Engineer: A tryptophan stands out among the aromatic side chains at this site on avian actin-related protein 2/3 complex subunit 3.

The target is: AYHSTLMDSDTKLIGNMALLPIRSQFKGPAPRETKDTDIIDEAIYYFKANVFFKNYEIKNEADRTLIYVTLYISECLKKLQKCNSKGQGEKEMYTLGITNFPIPGEPGFPLNAIYAKPANKQEEEVMRAYLQQLRQETGLRLCEKVFDPQSDKPSKWWICFVKRQFMNKSLSGPGQ

The starting 80-residue minibinder is: DLIDAVVEILDAILEKGISAEEAEKLAKKYKLSEEAAEILAKFAEGYNEAKRKGDKSSDYIRENAGYKLIADLFEALEKQ

Co-folded model of the target and the binder:
């Protein structure tokens, strides 16, 4: 499986996840990324290679951030497959991005065995805000990739992965 | 169904350790392009070499390069 290349010695952590910089129009705790590529670009580009694998050995804390965004892309595709236009897709991604998904340590988070819960209430608030910021930005960018500009419909080259389940896990919870 | 063919060949490489030559033949049998067949063969060669050496740190380096090749494969297939 592909592993993130974005971890460095100055990267801050939230729990045992890397608090990686992103280019974002959404307010939140992520540092501003000045480089051309961030963790969201990395997750989108390698999604099709990684989504097939049921096992993933984490190399460092950036991989936990990569895993989260990868799982969220799967949630996005489930919604986008039902959309009839890019505009509809953008509205659906806005709603999904502000949905209150469980965070590490909460019931329903799929990977509690390998993610650390927040150490205190302040860290919990930062983690929740960071993950929401990641979701909002991912959904926005994914709409630019998924919709065929000629047909304005979701591309089959993305929607064909809706039934794949990275690491046999889902952010929307067991049995969904 | 090109995606199903790629997944089947990847599974054969990862689980059964098929050779680069076998991966290439399967790719041609499923009517994948010459480029796709070459990428899958290169992936099989690198994966099998890493397993043969038994070096787990080397395995991760080769697998990461291999999954870059597979990401590039899907980009190429989308444009066919």
């Amino acid at each position: 499986a592909y592993h993130s290349t974005l971890m460095d010695s100055d990267t801050k952590l939230i729990g045992n996840m890397a608090l990686l910089p992103i280019r974002s129009q959404f307010k939140g705790p992520a540092p501003r990324e000045t480089k051309d590529t961030d963790i969201i670009d990395e997750a989108i580009y390698y999604f099709k290679a990684n989504v097939f694998f049921k096992n993933y050995e984490i190399k460092n804390e950036a991989d936990r951030t990569l895993i989260y965004v990868t799982l969220y892309i799967s949630e996005c595709l489930k919604k986008l497959q039902k959309c009839n236009s890019k505009g509809q897709g953008e509205k659906e991604m806005y709603t999904l991005g502000i949905t209150n998904f469980p965070i590490p340590g909460e019931p329903g988070f799929p990977l509690n065995a390998i993610y650390a819960k927040p150490a205190n209430k302040q860290e919990e608030e930062v983690m929740r805000a960071y993950l929401q910021q990641l979701r909002q930005e991912t959904g926005l960018r994914l709409c630019e990739k998924v919709f065929d500009p000629q047909s304005d419909k979701p591309s089959k080259w993305w929607i064909c992965f809706v039934k794949r389940q990275f690491m046999n896990k889902s952010l929307s919870g067991p049995g969904q | 169904d090109l995606i199903d063919a790629v997944v089947e060949i990847l599974d054969a490489i990862l689980e059964k350790g098929i050779s680069a030559e076998e991966a290439e033949k399967l790719a041609k049998k499923y009517k994948l392009s010459e480029e796709a067949a070459e990428i899958l063969a290169k992936f099989a060669e690198g994966y099998n070499e890493a397993k043969r050496k038994g070096d787990k740190s080397s395995d991760y380096i080769r697998e990461n390069a291999g999954y870059k090749l597979i990401a590039d494969l899907f980009e190429a297939l989308e444009k066919q």

How do they meet?

Analyst: Binder helices 1 and 4 lie against the target, touching that tryptophan, W157, along with F52, F53 and their neighbours. All structures and binding effects here are computed, not measured.

Engineer: Trial 1 makes the binder replacements E63A and L77A in helix 4. E63 grazes target A1, and L77 rests on target W157. What happens?

Analyst: Predicted affinity rises sharply, and both carry forward. A63 has no steady contact, A77 still touches W157, and binder F74 now reaches it too. A smaller residue at 77 may let the rings meet, though neither replacement is tested alone.

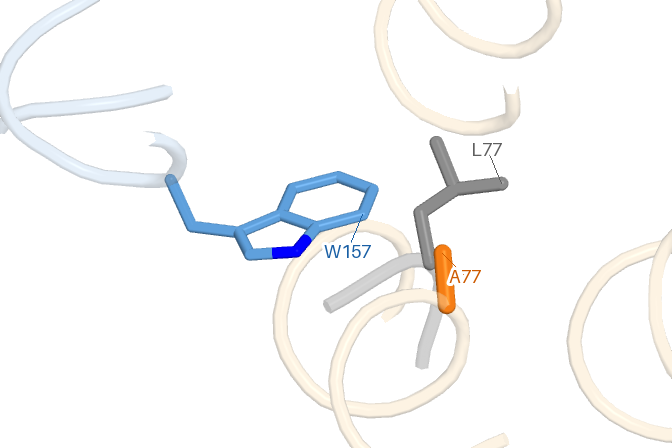
L77A beside target W157, with the old side chain gray, the new one orange and target residues blue. In every panel, a dashed line is a polar contact in that particular model; the description keeps to bonds found in a majority of the models.

Engineer: Trial 2 combines D1E, I3D, I61W and I70W. D1 has no steady partner, I3 touches target K156, W157 and C160, I61 meets target F53, and I70 meets target A49.

Analyst: Predicted affinity falls steeply, with no reliable pose. Burying a charge or crowding the interface with tryptophans could each be responsible.

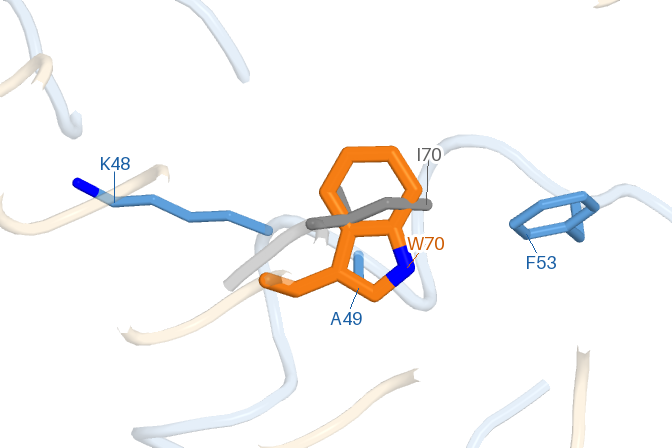
I70W overlaid on the earlier pose, with target K48, A49 and F53.

Engineer: Trial 3 tries L2K, K31G, D59E and A77L. L2 and A77 touch target W157, D59 pairs with target K59, and loop residue K31 has no steady contact.

Analyst: There is a large fall in predicted affinity. L77 still touches W157, but K2 and E59 lose their partners and G31 finds none. Lost nonpolar cover and the broken salt bridge may both contribute.

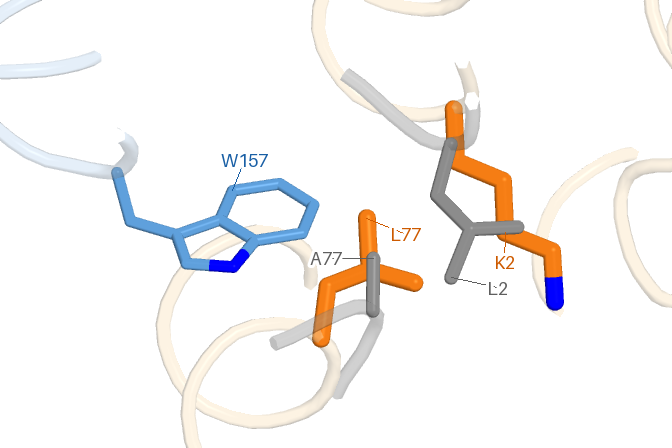
A77L and L2K around target W157.

Engineer: Trial 4 is S57P, at a helix 4 position with no steady target contact. Does it matter?

Analyst: Predicted affinity falls sharply, and the pose becomes uncertain. Contacts don't explain this, although proline might distort the local backbone.

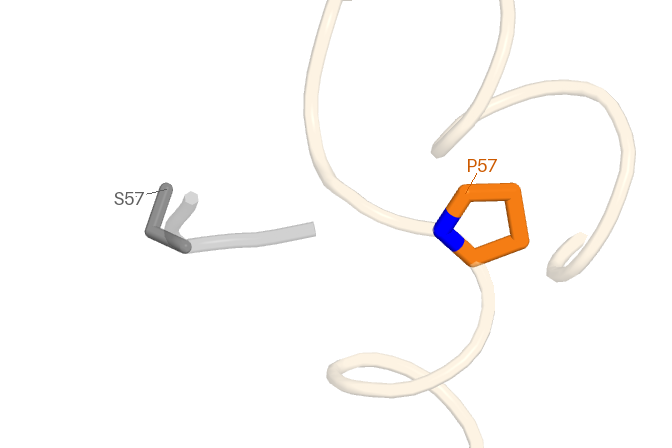
S57P overlaid on the earlier pose, with no target residue near enough to draw.

Engineer: Trial 5 pairs E15N with I70M. E15, in helix 1, lacks a steady partner, while I70 sits against target A49.

Analyst: Predicted affinity falls. The binder shifts: N15 hydrogen-bonds to the backbone of target F52, and helix 1 gains other contacts, but M70 disengages and binder F74 leaves target K48 and F52. The gains apparently cannot offset a loosened helix 4.

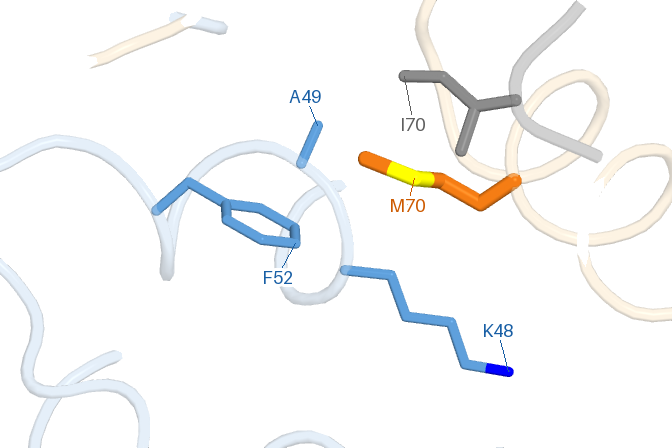
I70M near target K48, A49 and F52, with the old binder overlaid on the new pose.

Engineer: Trial 6 uses N64F and I70Y. N64 touches target Y2 and hydrogen-bonds to the backbone of target H3; I70 meets target A49.

Analyst: Predicted affinity falls a long way, leaving no trustworthy pose. Either ring may be too bulky for its place.

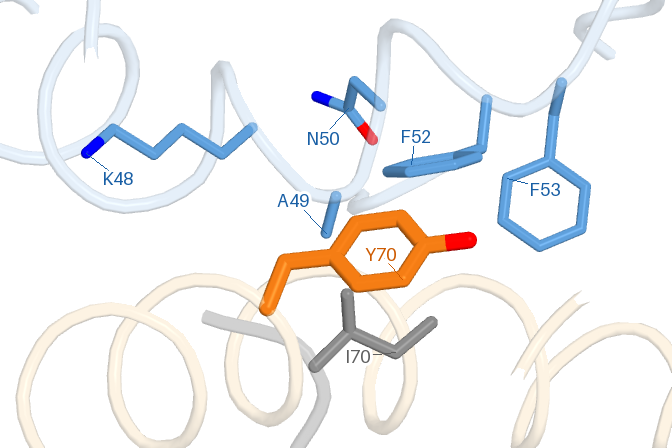
I70Y overlaid on the earlier pose, with target K48, A49, N50, F52 and F53.

Engineer: Trial 7 brings I3F, R62P, Y67Q and A71L. On the target, I3 touches K156, W157 and C160, R62 brushes H3, Y67 contacts A1, Y2, A49 and F53, and A71 meets Y45.

Analyst: Predicted affinity falls heavily, without a dependable pose. Proline within helix 4 is a plausible cause, but its effect cannot be separated from the others.

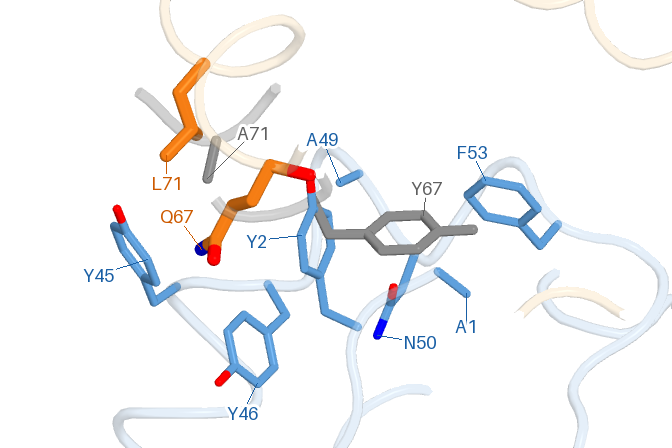
Y67Q and A71L with target residues including Y2, Y45, A49 and F53.

Engineer: Trial 8 is N64G, removing the side chain that meets target Y2 and H3.

Analyst: Predicted affinity holds about level, and the replacement is not kept. G64 makes no steady contact, suggesting that these interactions add little.

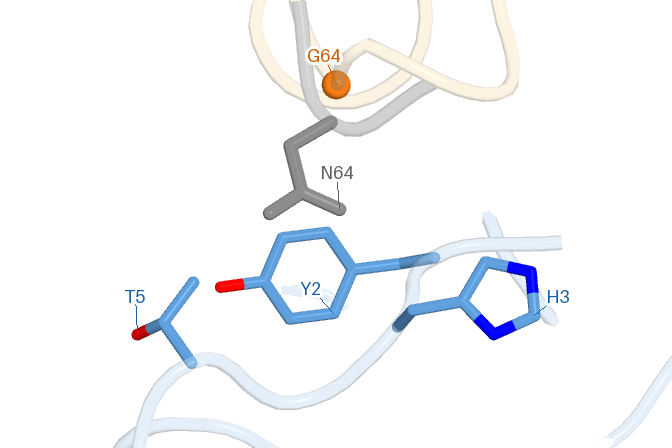
N64G beside target Y2, H3 and T5.

Engineer: Trial 9 puts I3P near the start of helix 1, where isoleucine touches target K156, W157 and C160.

Analyst: Predicted affinity rises, making this the best design so far. P3 keeps those contacts, while binder V6 gains target W157 and binder V7 gains target C160. Proline is often tolerated in a helix's first turn, and its compact ring may let this helix settle closer.

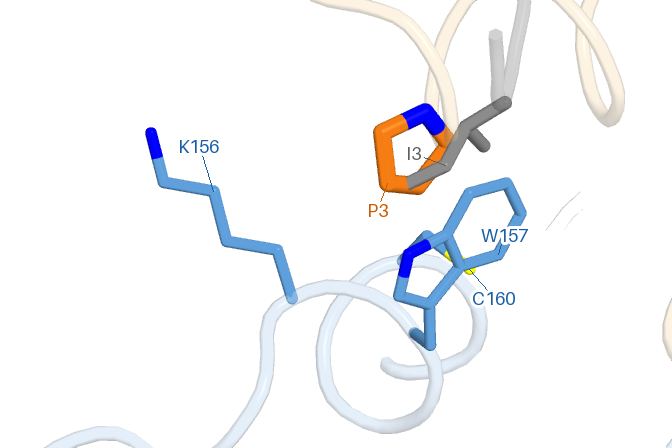
I3P against target K156, W157 and C160.

Engineer: Trial 10 is I70L. In the best design so far, I70 touches target A49, F52 and F53.

Analyst: Predicted affinity falls. Leucine retains only A49. Since the two side chains are equal in size, isoleucine's branching probably fits the phenylalanines better.

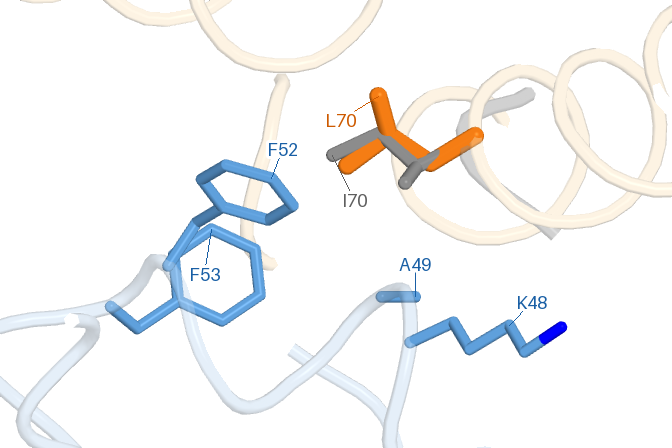
I70L with target K48, A49, F52 and F53.

Engineer: Trial 11 combines P3L, V7D, E15N and I70L. P3 and I70 have the contacts just described, V7 touches target F52 and C160, and E15 now forms a salt bridge with target K54.

Analyst: The fall in predicted affinity is large, and the binder cannot be placed reliably. I70L is already unfavorable alone, and aspartate on a nonpolar patch probably adds to the cost.

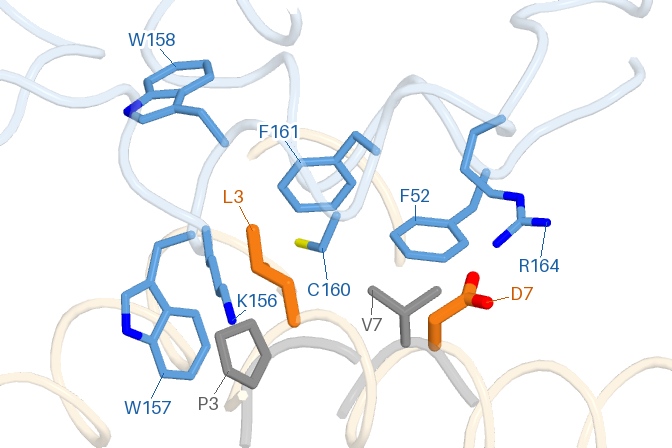
V7D and P3L overlaid on the earlier pose, with target residues including F52, W157 and C160.

Engineer: Trial 12 makes D11E, I70A, A71Y and F74M. On the target, D11 pairs with R164, I70 touches A49, F52 and F53, A71 grazes A49, and F74 lies among K48, F52, W157 and F161.

Analyst: Predicted affinity falls sharply, with no clear pose. Trimming I70 and removing the F74 ring may hollow out the interface, though the other replacements could contribute.

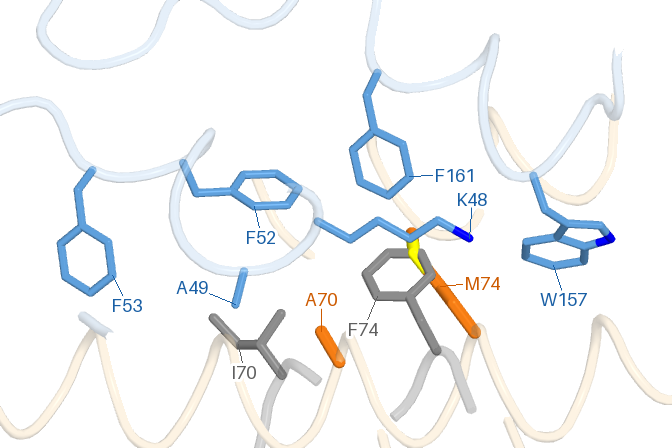
F74M and I70A with target K48, A49, F52, F53, W157 and F161.

Engineer: What about trial 13, P3V and A77Y? Both old residues touch target W157, and P3 also meets target K156 and C160.

Analyst: Predicted affinity falls far, and no convincing pose emerges. Tyrosine may crowd W157, while valine may undo proline's benefit.

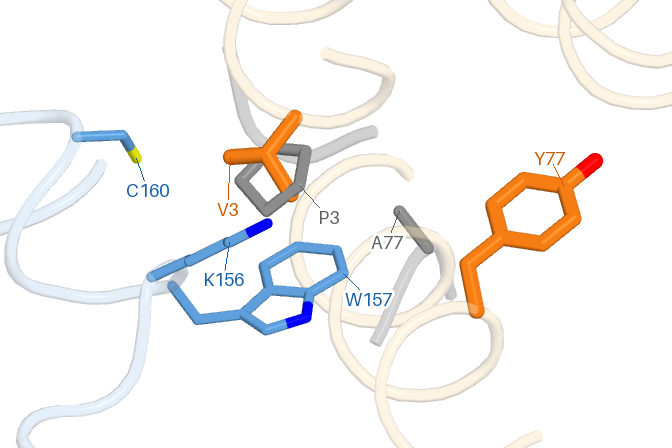
P3V and A77Y around target K156, W157 and C160.

Engineer: Trial 14 tries D1K, V6S, F74Y and E78K. D1 and E78 form salt bridges with target K156 and K48, respectively. V6, F74 and E78 touch target W157, with F74 also meeting target K48, F52 and F161.

Analyst: Predicted affinity falls steeply, and the pose is unresolved. Lysines facing lysines would be expected to repel, and the new hydroxyls may suit the aromatic patch poorly.

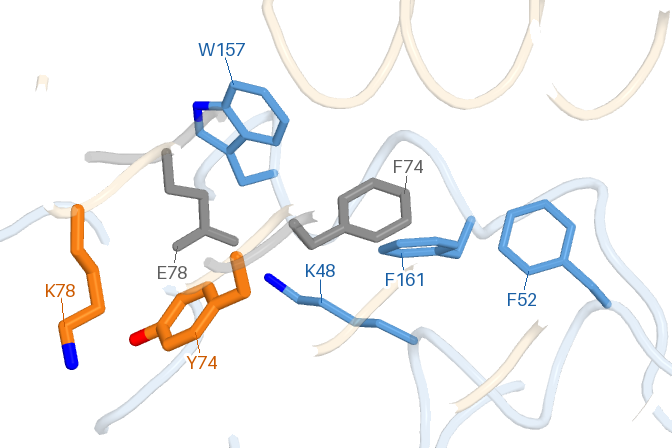
F74Y and E78K overlaid on the earlier pose, with target K48, F52, W157 and F161.

Engineer: Trial 15 is Y67D alone. That tyrosine currently rests on target A1, Y2 and Y46.

Analyst: Predicted affinity falls greatly, with no reliable placement. A short, charged side chain may lose surrounding water here without reaching a partner.

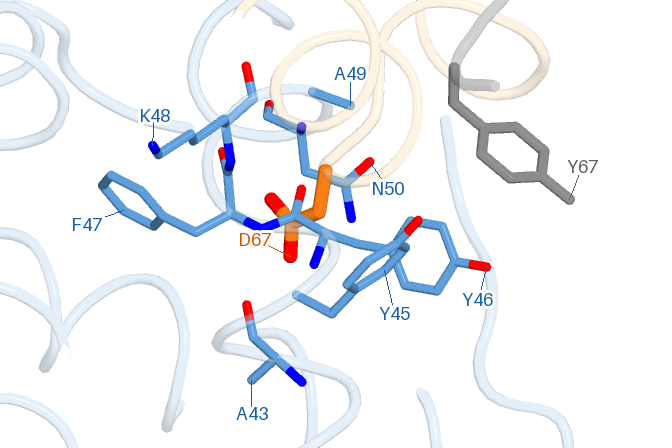
Y67D overlaid on the earlier pose, with target residues including Y46, A49 and N50.

Engineer: Trial 16 combines V7L, L14V, Y67Q and A71T. On the target, V7 touches F52 and C160, L14 meets F52, Y67 contacts A1, Y2 and Y46, and A71 skims A49.

Analyst: Predicted affinity rises, and all four are kept. L7 reaches target C160, F161 and R164, while V14 retains F52. Q67 touches Y46 and hydrogen-bonds to target N50, and T71 meets target Y45. Binder R62 gains target N55, although binder E15 loses target K54 and binder F74 loses F52. Fuller packing and a neutral hydrogen-bonding group may explain the gain, but no single replacement can take the credit.

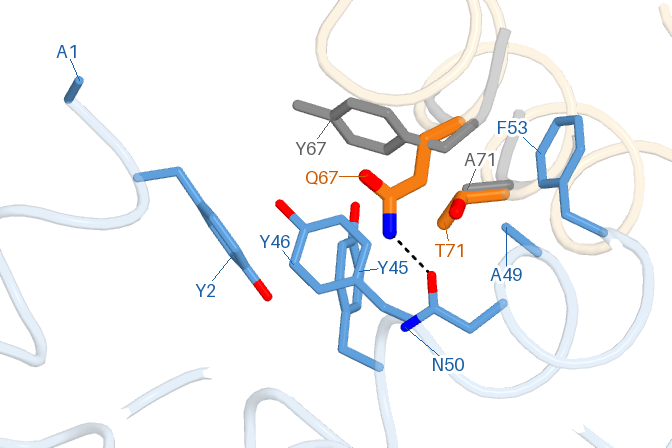
Y67Q and A71T with target residues including Y45, Y46 and N50.

Engineer: Which design is best overall?

Analyst: The one from trial 16, with predicted affinity far above the start. It carries I3P, V7L, L14V, E63A, Y67Q, A71T and L77A, and its interface is modelled with confidence.

Its sequence is: DLPDAVLEILDAIVEKGISAEEAEKLAKKYKLSEEAAEILAKFAEGYNEAKRKGDKSSDYIRANAGQKLITDLFEAAEKQ

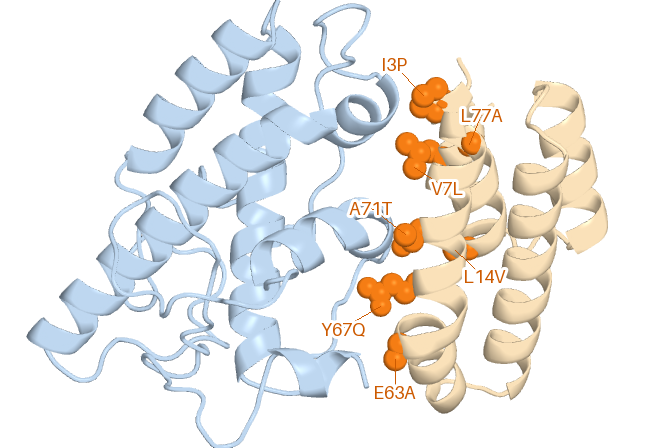
The final complex, with the target pale blue, the binder pale orange and side chains that differ from the start as orange spheres.

Engineer: What does this target want from a binder?

Analyst: The predictions favor closely fitted nonpolar side chains over its aromatic patch. Binder L2, P3, V6, F74 and a small A77 surround target W157, and binder L7 covers target C160 and F161. Binder I70 fits target A49, F52 and F53, where even leucine does less well. Of these choices, only P3 and I70 are supported by single replacements.

Around that core, the favored design has acidic D1, D11 and E78 facing target K156, R164 and K48, respectively, and neutral Q67 facing target N50. The predictions argue against aspartate at binder position 67 and proline at 57. More tentatively, since those replacements come in groups, they disfavor charges at 2, 3 or 7, bulky residues at 70 or 77, and lysines opposite the target's lysines.